# Shaping a nanobody against a Clostridium Imm63 protein

Our target is an Imm63 family immunity protein from Clostridium.

Target sequence: MKKSAYHYVISEKRQEIKHQVTKNLDELLYSTFKYITFEMACDYEVRNRMEGQDFRRLLFNKQLELINLISEEFSLLLKTEIEVILKKYPFKD

Starting nanobody, numbered sequentially along its chain: QVQLQESGGGLVQAGGSLRLSCAASGSEFDFILMTWYRQAPGKQREWVATMRSTGKTLYASSVEGRFTLSRDNAKNTVYLQMNSLKPEDTAVYYCNLRPPGGEYWGQGTQVTVSS

Modelled complex:
């Protein structure tokens, strides 16, 4: 009884530690690729500026396109963040 | 609201230098992009240089190595140092500052480079 309970506790702790490390890595990767794709989207927008529309249309669309090439899950997360931004600062065109 | 004041334009000989300034005033200075554009008579507006909020800079190939962006956060001012100027650099230079929810333009400052 005690030995079996001890093995269960150790196994659950190892699984939780592995899950937490994986979650932290995913968060780091998302933050990293969000930054990289934002820089690339900024570069794209300034070189391809479309007059007469909110500059964020081209920037956000390009960033979403780029991050989706890396991970569809990251693209969905970024889309949610962009929706929050646009609720506060709607497009002005 | 943000107001932009550009300065530092003028007439200069080819090979000379000018320093453009773009001073921001108003209530909010959390700019994500700080950009200079230029427009010569009869031409489309051309991108020149951009600084991101991180301080990273990007330059059009026609000016790279000759122009340098910098920022003074205490003065909310962006500078464009223009060295080795050429007659082809003659244009009205426009400062463009972009906070998260907006985009602001200066009125432009004339730069004329004589041969």
């Amino acid at each position: 009884m005690k030995k079996s309970a001890y093995h269960y506790v150790i196994s659950e702790k190892r699984q939780e530690i592995k899950h937490q490390v994986t979650k932290n890595l995913d968060e780091l990767l998302y933050s990293t690729f969000k930054y990289i794709t934002f820089e690339m989207a900024c570069d794209y927008e300034v070189r391809n500026r479309m007059e007469g529309q909110d500059f964020r249309r081209l920037l956000f669309n390009k960033q979403l396109e780029l991050i989706n090439l890396i991970s569809e899950e990251f693209s969905l997360l970024l889309k949610t963040e962009i929706e929050v931004i646009l609720k506060k600062y709607p497009f002005k065109d | 609201q943000v107001q932009l004041q550009e300065s530092g334009g003028g007439l200069v000989q080819a090979g000379g230098s000018l320093r453009l300034s773009c001073a921001a005033s108003g209530s909010e200075f959390d700019f994500i992009l700080m950009t200079w554009y230029r427009q010569a008579p009869g031409k489309q507006r051309e991108w020149v240089a951009t600084m991101r909020s991180t301080g990273k800079t990007l330059y059009a190939s026609s000016v790279e190595g000759r122009f340098t962006l910098s920022r003074d956060n205490a003065k909310n001012t962006v500078y464009l140092q223009m060295n080795s100027l050429k007659p082809e650099d003659t244009a009205v230079y426009y400062c463009n500052l972009r906070p998260p929810g907006g985009e602001y333009w200066g009125q432009g400052t004339q730069v004329t480079v004589s041969s």

Every structure and every verdict on binding here comes from computation, and none has been measured.

## 1. E103->Y

We begin in the binder's CDR3 loop with E103->Y, and the mutant is predicted to bind far worse. The original glutamate forms a salt bridge with target R49. Tyrosine replaces that negative charge with a bulky neutral ring, which may sit poorly beside the arginine. That is only an inference, because the mutant cannot be placed reliably on the target. The starting design remains our incumbent, the best so far and the parent of the next mutant.

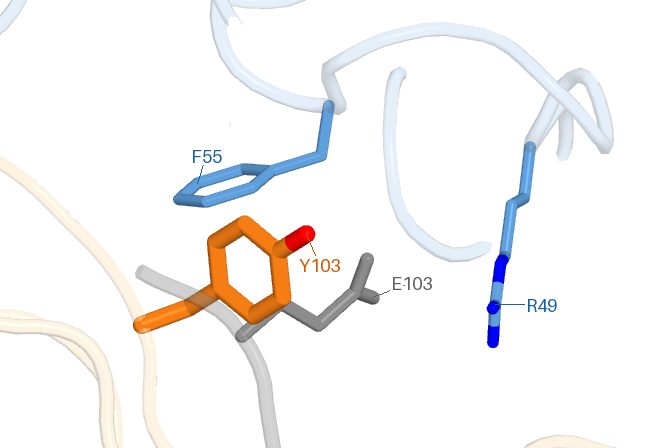
E103->Y near target R49 and F55, with the old side chain gray, the new one orange and target residues blue. These views use one predicted model apiece and draw its polar contacts as dashes; only those that persist from model to model count as bonds in the text.

## 2. R98->Y + P100->L + E103->D

With R98->Y + P100->L + E103->D, the modelled interaction gets weaker. Binder Y98 lies against target F55 and R56 and hydrogen-bonds to D54 and R56, while binder L100 reaches target I85 and Y89. But the salt bridges from binder 98 to target E45 and from binder 103 to target R49 disappear. Perhaps the new contacts cannot repay the lost charge pairing, though we cannot single out a substitution.

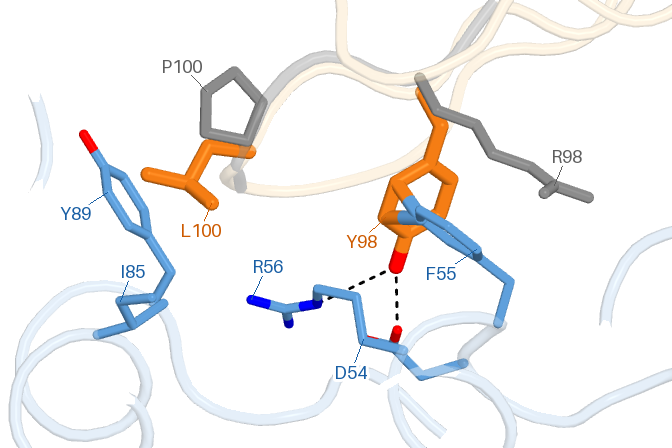
R98->Y + P100->L near target F55, R56, I85 and Y89, with the old binder laid onto the new pose.

## 3. T35->Y + R52->N + P100->Y

Next comes T35->Y + R52->N + P100->Y, which ranks far worse. The incumbent's R52, in CDR2, pairs with target E39, and asparagine has neither its charge nor its reach. The tyrosines add bulk where the binder faces target V46 and Y89. Lost charge and crowding are both plausible, but we have no dependable pose to decide between them.

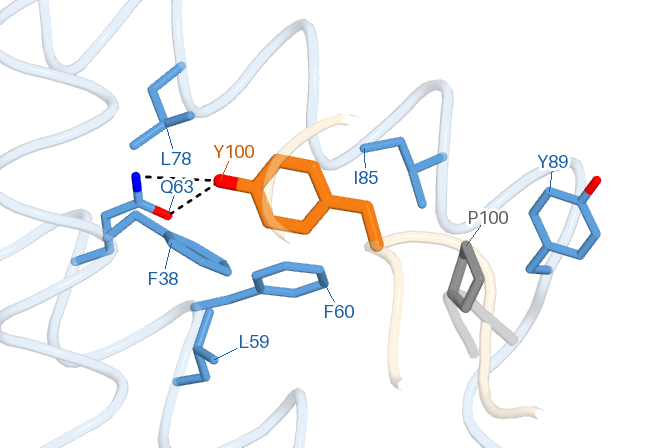
P100->Y among target F38, L59, F60, I85 and Y89.

## 4. R98->Y + P100->L + G101->S

R98->Y + P100->L + G101->S gives a far poorer predicted binder. In the incumbent, this stretch of CDR3 meets target E45, F55, Y89 and K92; where it goes in the mutant is uncertain. Removing the positive charge opposite E45 is one suspect, but the substitutions arrive together.

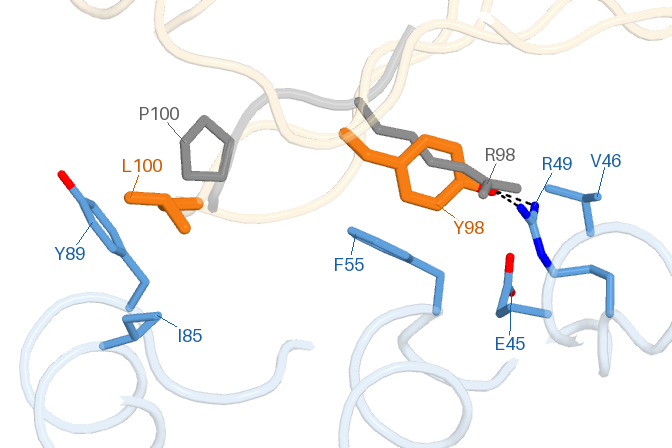
R98->Y + P100->L beside target E45, F55, I85 and Y89.

## 5. R98->V

Now take R98->V alone. It is expected to reduce affinity sharply. Valine still touches target F55 but cannot form the salt bridge to E45, and the damage spreads: binder T50, P100 and W105 lose their packing against target V46, Y89 and R49, respectively. Apparently, hydrophobic contact with F55 is not enough at this position.

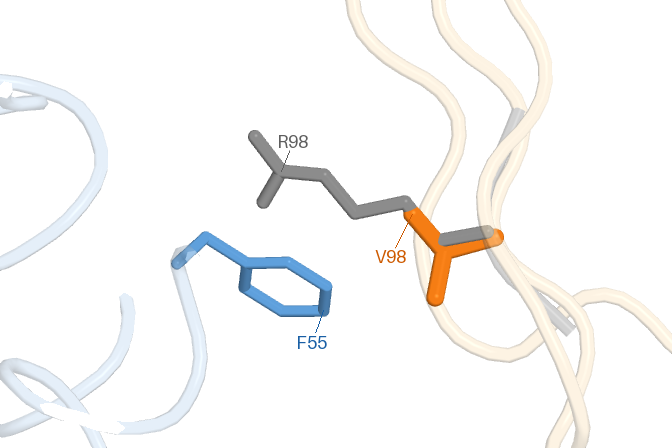
R98->V beside target F55, with the old binder superimposed on the new pose.

## 6. R98->W

What about R98->W? The modelled interaction gets much weaker, and no trustworthy arrangement emerges. Tryptophan could in principle offer target F55 a broad aromatic face, but it is rigid and has no charge to offer target E45. Size alone does not seem to replace arginine.

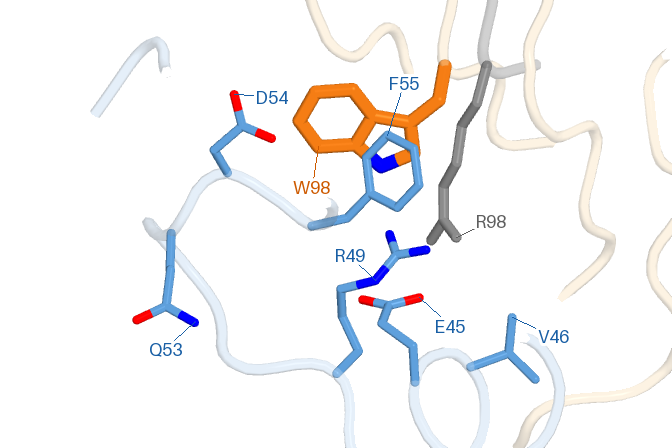
R98->W surrounded by target E45, R49, D54 and F55.

## 7. R98->P

R98->P is predicted to bind far worse as well. Proline removes the charge and constrains the backbone, although without a reliable pose we cannot see the consequences. Taken together, these mutants suggest that the site by target E45 and F55 prefers a long, flexible, positive side chain.

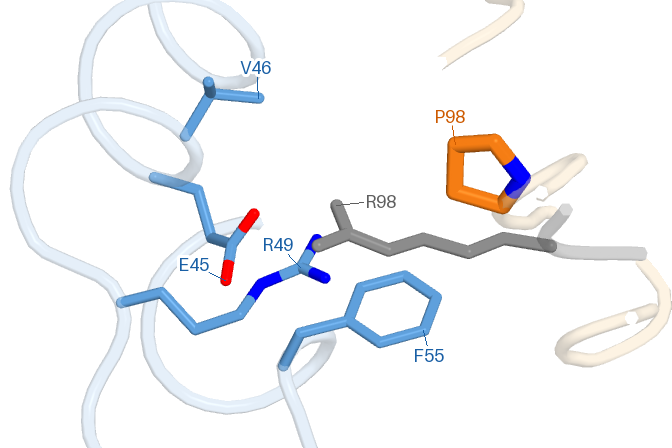
R98->P facing target E45, V46, R49 and F55.

## 8. L33->P

We move to CDR1 with L33->P, which ranks about the same. The pose shifts, and residue 33 trades target C42 for E39. Binder R52 gains a salt bridge to target D43, and binder S53 hydrogen-bonds to target Y35 and E39. Meanwhile, binder T50 and L58 lose their packing, and R52 loses its hydrogen bond to the target backbone. Gains and losses may cancel, and we keep the starting design.

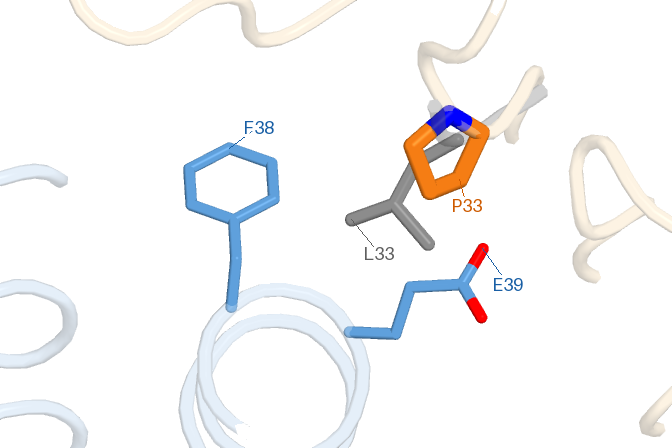
L33->P near target F38 and E39, with the old binder overlaid on the new pose.

## 9. P100->L

On its own, P100->L is expected to enhance affinity. Proline rests against target Y89; leucine instead packs against target I85 and makes a backbone hydrogen bond with target R56. Leucine brings a longer hydrophobic side chain and frees the backbone from proline's ring, and either could help. Notice that its companions in mutants 2 and 4 hide this benefit. This mutant becomes the incumbent.

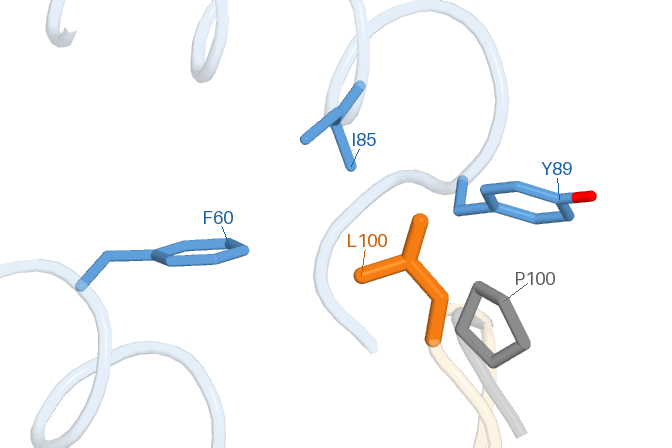
P100->L beside target F60, I85 and Y89.

## 10. F29->P + R98->Y + G101->S

On that background, F29->P + R98->Y + G101->S ranks far worse, and its placement is unresolved. Binder F29 has no lasting target contact to lose, though proline could distort CDR1. Tyrosine again removes the positive charge facing target E45, which fits our reading of position 98 without isolating it.

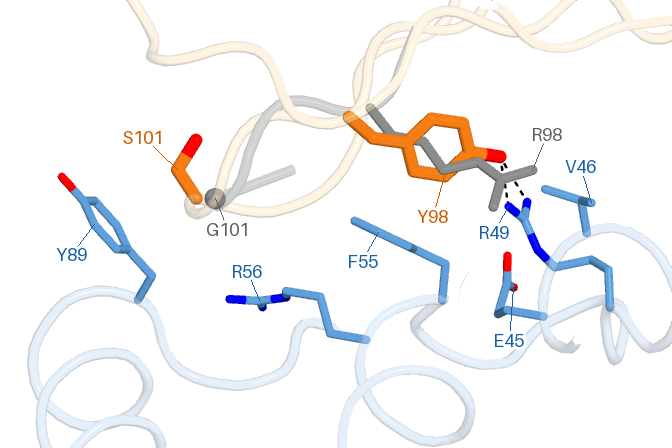
R98->Y + G101->S near target E45, F55, R56 and Y89.

## 11. T35->Y + T50->I + L58->E

T35->Y + T50->I + L58->E makes a poorer predicted binder. Binder residue 58 exchanges packing against target D43 for a salt bridge with target R47. However, binder Y35 and I50 only graze target V46, and the binder's framework W47 loses its hold on V46 and R47. The larger side chains may disturb that patch by more than the salt bridge can repay.

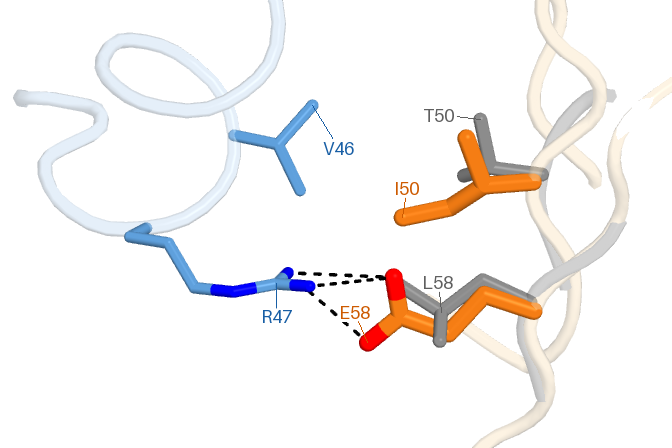
T50->I + L58->E by target V46 and R47, with the old binder laid onto the new pose.

## 12. T50->G + R98->K + G101->S

With T50->G + R98->K + G101->S, the modelled interaction gets stronger. Glycine gives up contact with target V46. Lysine keeps the positive charge and the packing against target F55, although the salt bridge to E45 is not seen here. Serine retains the backbone hydrogen bond to target K92 and adds contact with Y89.

Elsewhere, binder I32 reaches target L59 and binder R52 reaches target C42, while binder L58 slips off target D43. We cannot divide the credit, and all three substitutions enter the incumbent.

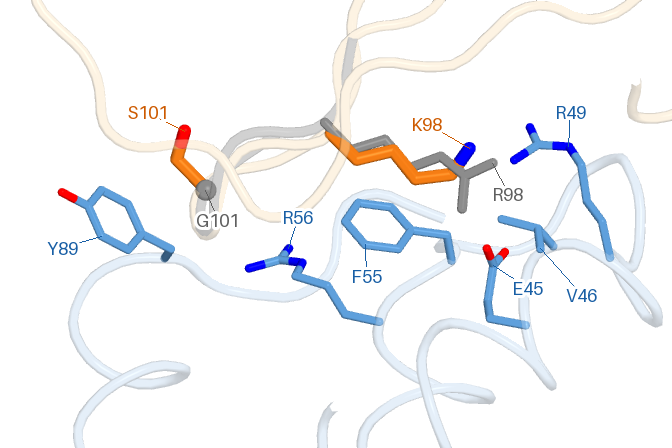
R98->K + G101->S near target E45, F55, R56 and Y89.

## 13. I32->K + Y59->I + G102->S

I32->K + Y59->I + G102->S is predicted to bind worse. Binder I32 nestles against target F38, F55 and L59, a hydrophobic cluster with which the charged lysine makes no stable contact. The other two positions only brush the target to begin with, so I32->K is the likeliest cause, though unproven. Binder K56 also loses a salt bridge to target E39, and binder S101 its hydrogen bond to target K92.

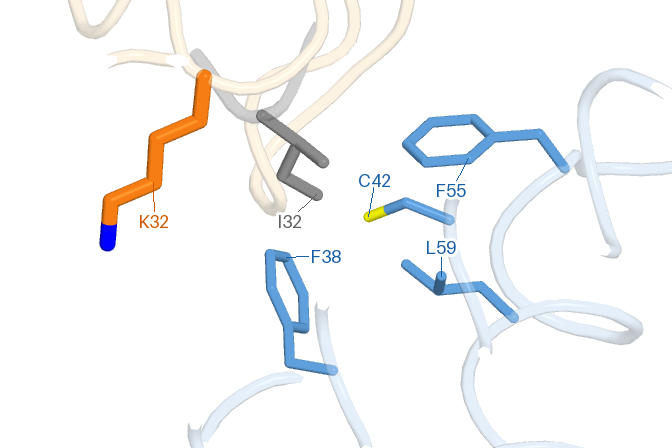
I32->K opposite target F38, C42, F55 and L59.

## 14. L58->D + G102->D + E103->D

Now consider L58->D + G102->D + E103->D, which is expected to reduce affinity greatly. Binder D58 and D102 form salt bridges with target R47 and K92, but they also sit near target D43 and D54, respectively. Binder D103 preserves the pairing with target R49. Repulsion from the neighbouring acids may outweigh the new attractions, so look at everything around a charge before counting on its partner.

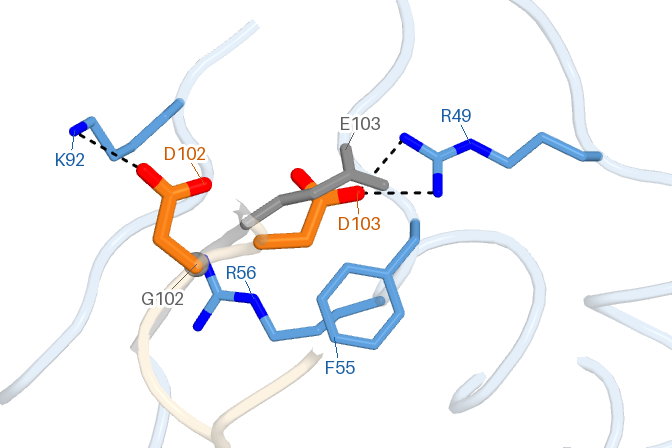
G102->D + E103->D near target R49, F55, R56 and K92.

## 15. R52->K

R52->K leaves predicted affinity essentially unchanged. Lysine keeps the salt bridge to target E39 and adds one to D43, but gives up arginine's packing against target F38 and C42. Either positive residue seems to suit this acidic patch. The incumbent keeps arginine.

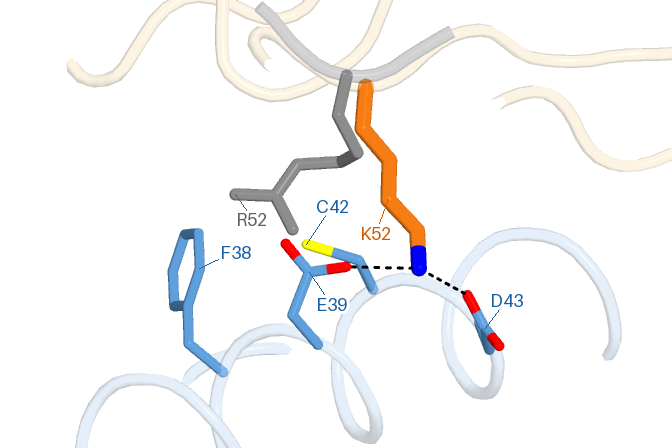
R52->K alongside target F38, E39, C42 and D43.

## 16. E103->D

E103->D by itself ranks about level with the incumbent. The shorter acid stays against target F55 but loses the salt bridge to R49, so that bridge appears dispensable here. Recalling mutant 1, we might infer that this position needs negative charge or modest bulk more than an exact pairing. Glutamate stays.

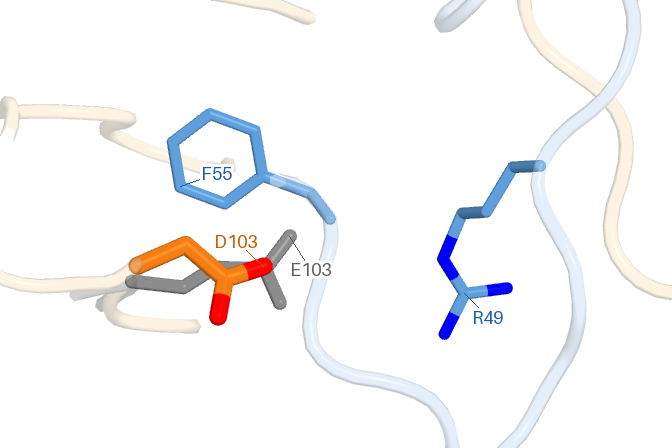
E103->D next to target R49 and F55.

## 17. Y59->W

With Y59->W, the modelled interaction holds roughly steady. The binder's tyrosine only skims target R47, and the tryptophan mutant makes a backbone hydrogen bond to it. The larger ring finds no packing of its own, which may be why little changes. We do not carry it forward.

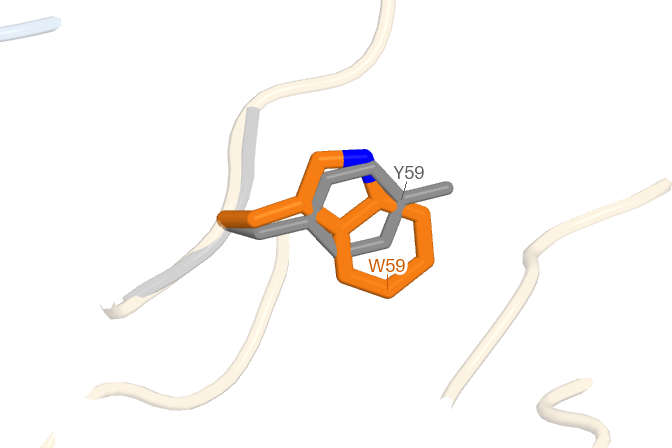
Y59->W, with no target residue close enough to be drawn.

## 18. P99->A

Back in CDR3, P99->A yields a better predicted binder. Both proline and alanine make only glancing contact near target F55, so direct contacts do not explain the gain. Next door, binder L100 picks up target F60, while binder I32 loses target L59. Removing proline may let the loop seat its leucine more favourably. This is our new incumbent.

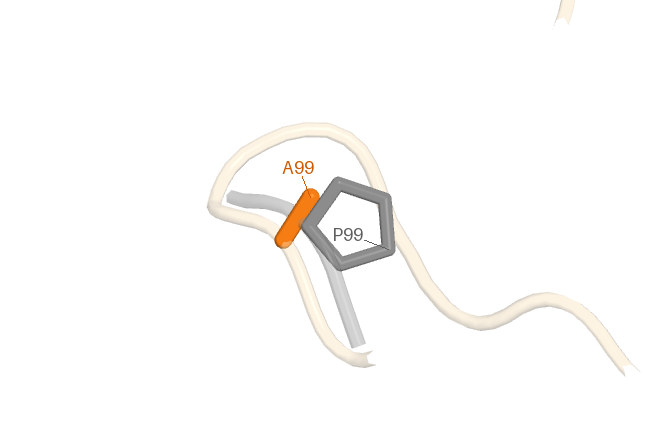
P99->A, with no target residue near enough to appear.

## 19. D30->G + L33->G + A99->L

D30->G + L33->G + A99->L is predicted to bind about as well as the incumbent. Binder residue 30 has no persistent contact either way, and leucine at 99 remains at the fringe of target F55 and R56. Glycine at 33 gives up target C42 and binder R52 loses target F38, while binder F29 gains target Y89, perhaps in compensation. The incumbent stands.

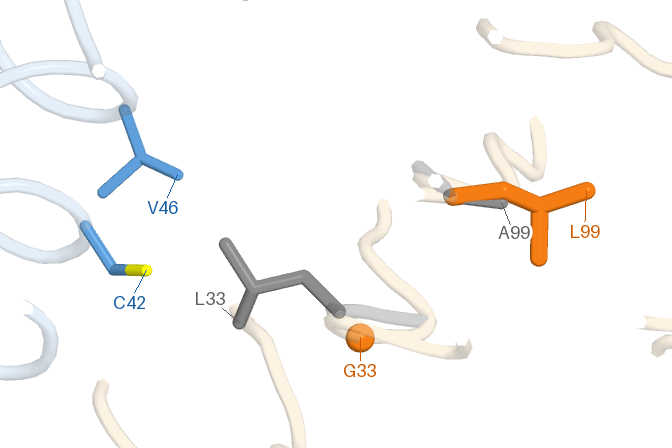
L33->G + A99->L with target C42 and V46.

## What the predictions favor

The best design overall is mutant 18, which carries T50->G + R98->K + P99->A + P100->L + G101->S. It ranks far better than the start, and its interface is predicted with confidence.

Final sequence: QVQLQESGGGLVQAGGSLRLSCAASGSEFDFILMTWYRQAPGKQREWVAGMRSTGKTLYASSVEGRFTLSRDNAKNTVYLQMNSLKPEDTAVYYCNLKALSGEYWGQGTQVTVSS

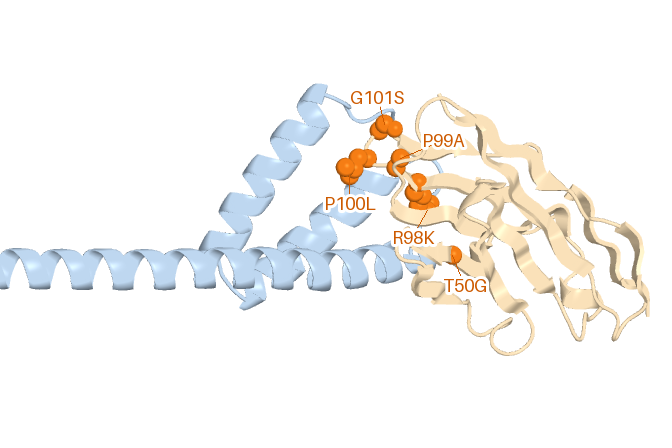
The final complex, with the target pale blue, the binder pale orange and side chains that differ from the start as orange spheres.

So what does this target want? Most clearly, the predictions favor a long, positive side chain at binder position 98. In the final design, lysine there lies against target F55 and does form the salt bridge to E45, despite the nearby positive charge of R49. They also favor leucine at binder 100, against target F60 and I85, with something other than proline at 99. Binder G50 and S101 belong to the favored combination, but their separate value is unknown.

Around that core, keep binder 32 hydrophobic for target F38 and F55, binder 52 positive for target E39, and binder 103 acidic beside target R49. Preserve the framework contacts too: binder W47 covers target V46 and R47, and binder Y37 and W105 rest against target R49. Binder position 33 appears more forgiving.

The predictions argue against valine, proline or an aromatic ring at binder 98, and against tyrosine at 103. More tentatively, since the evidence comes from combined substitutions, they discourage charge at binder 32, extra bulk at 35 and 50, and new acids that land beside the target's own.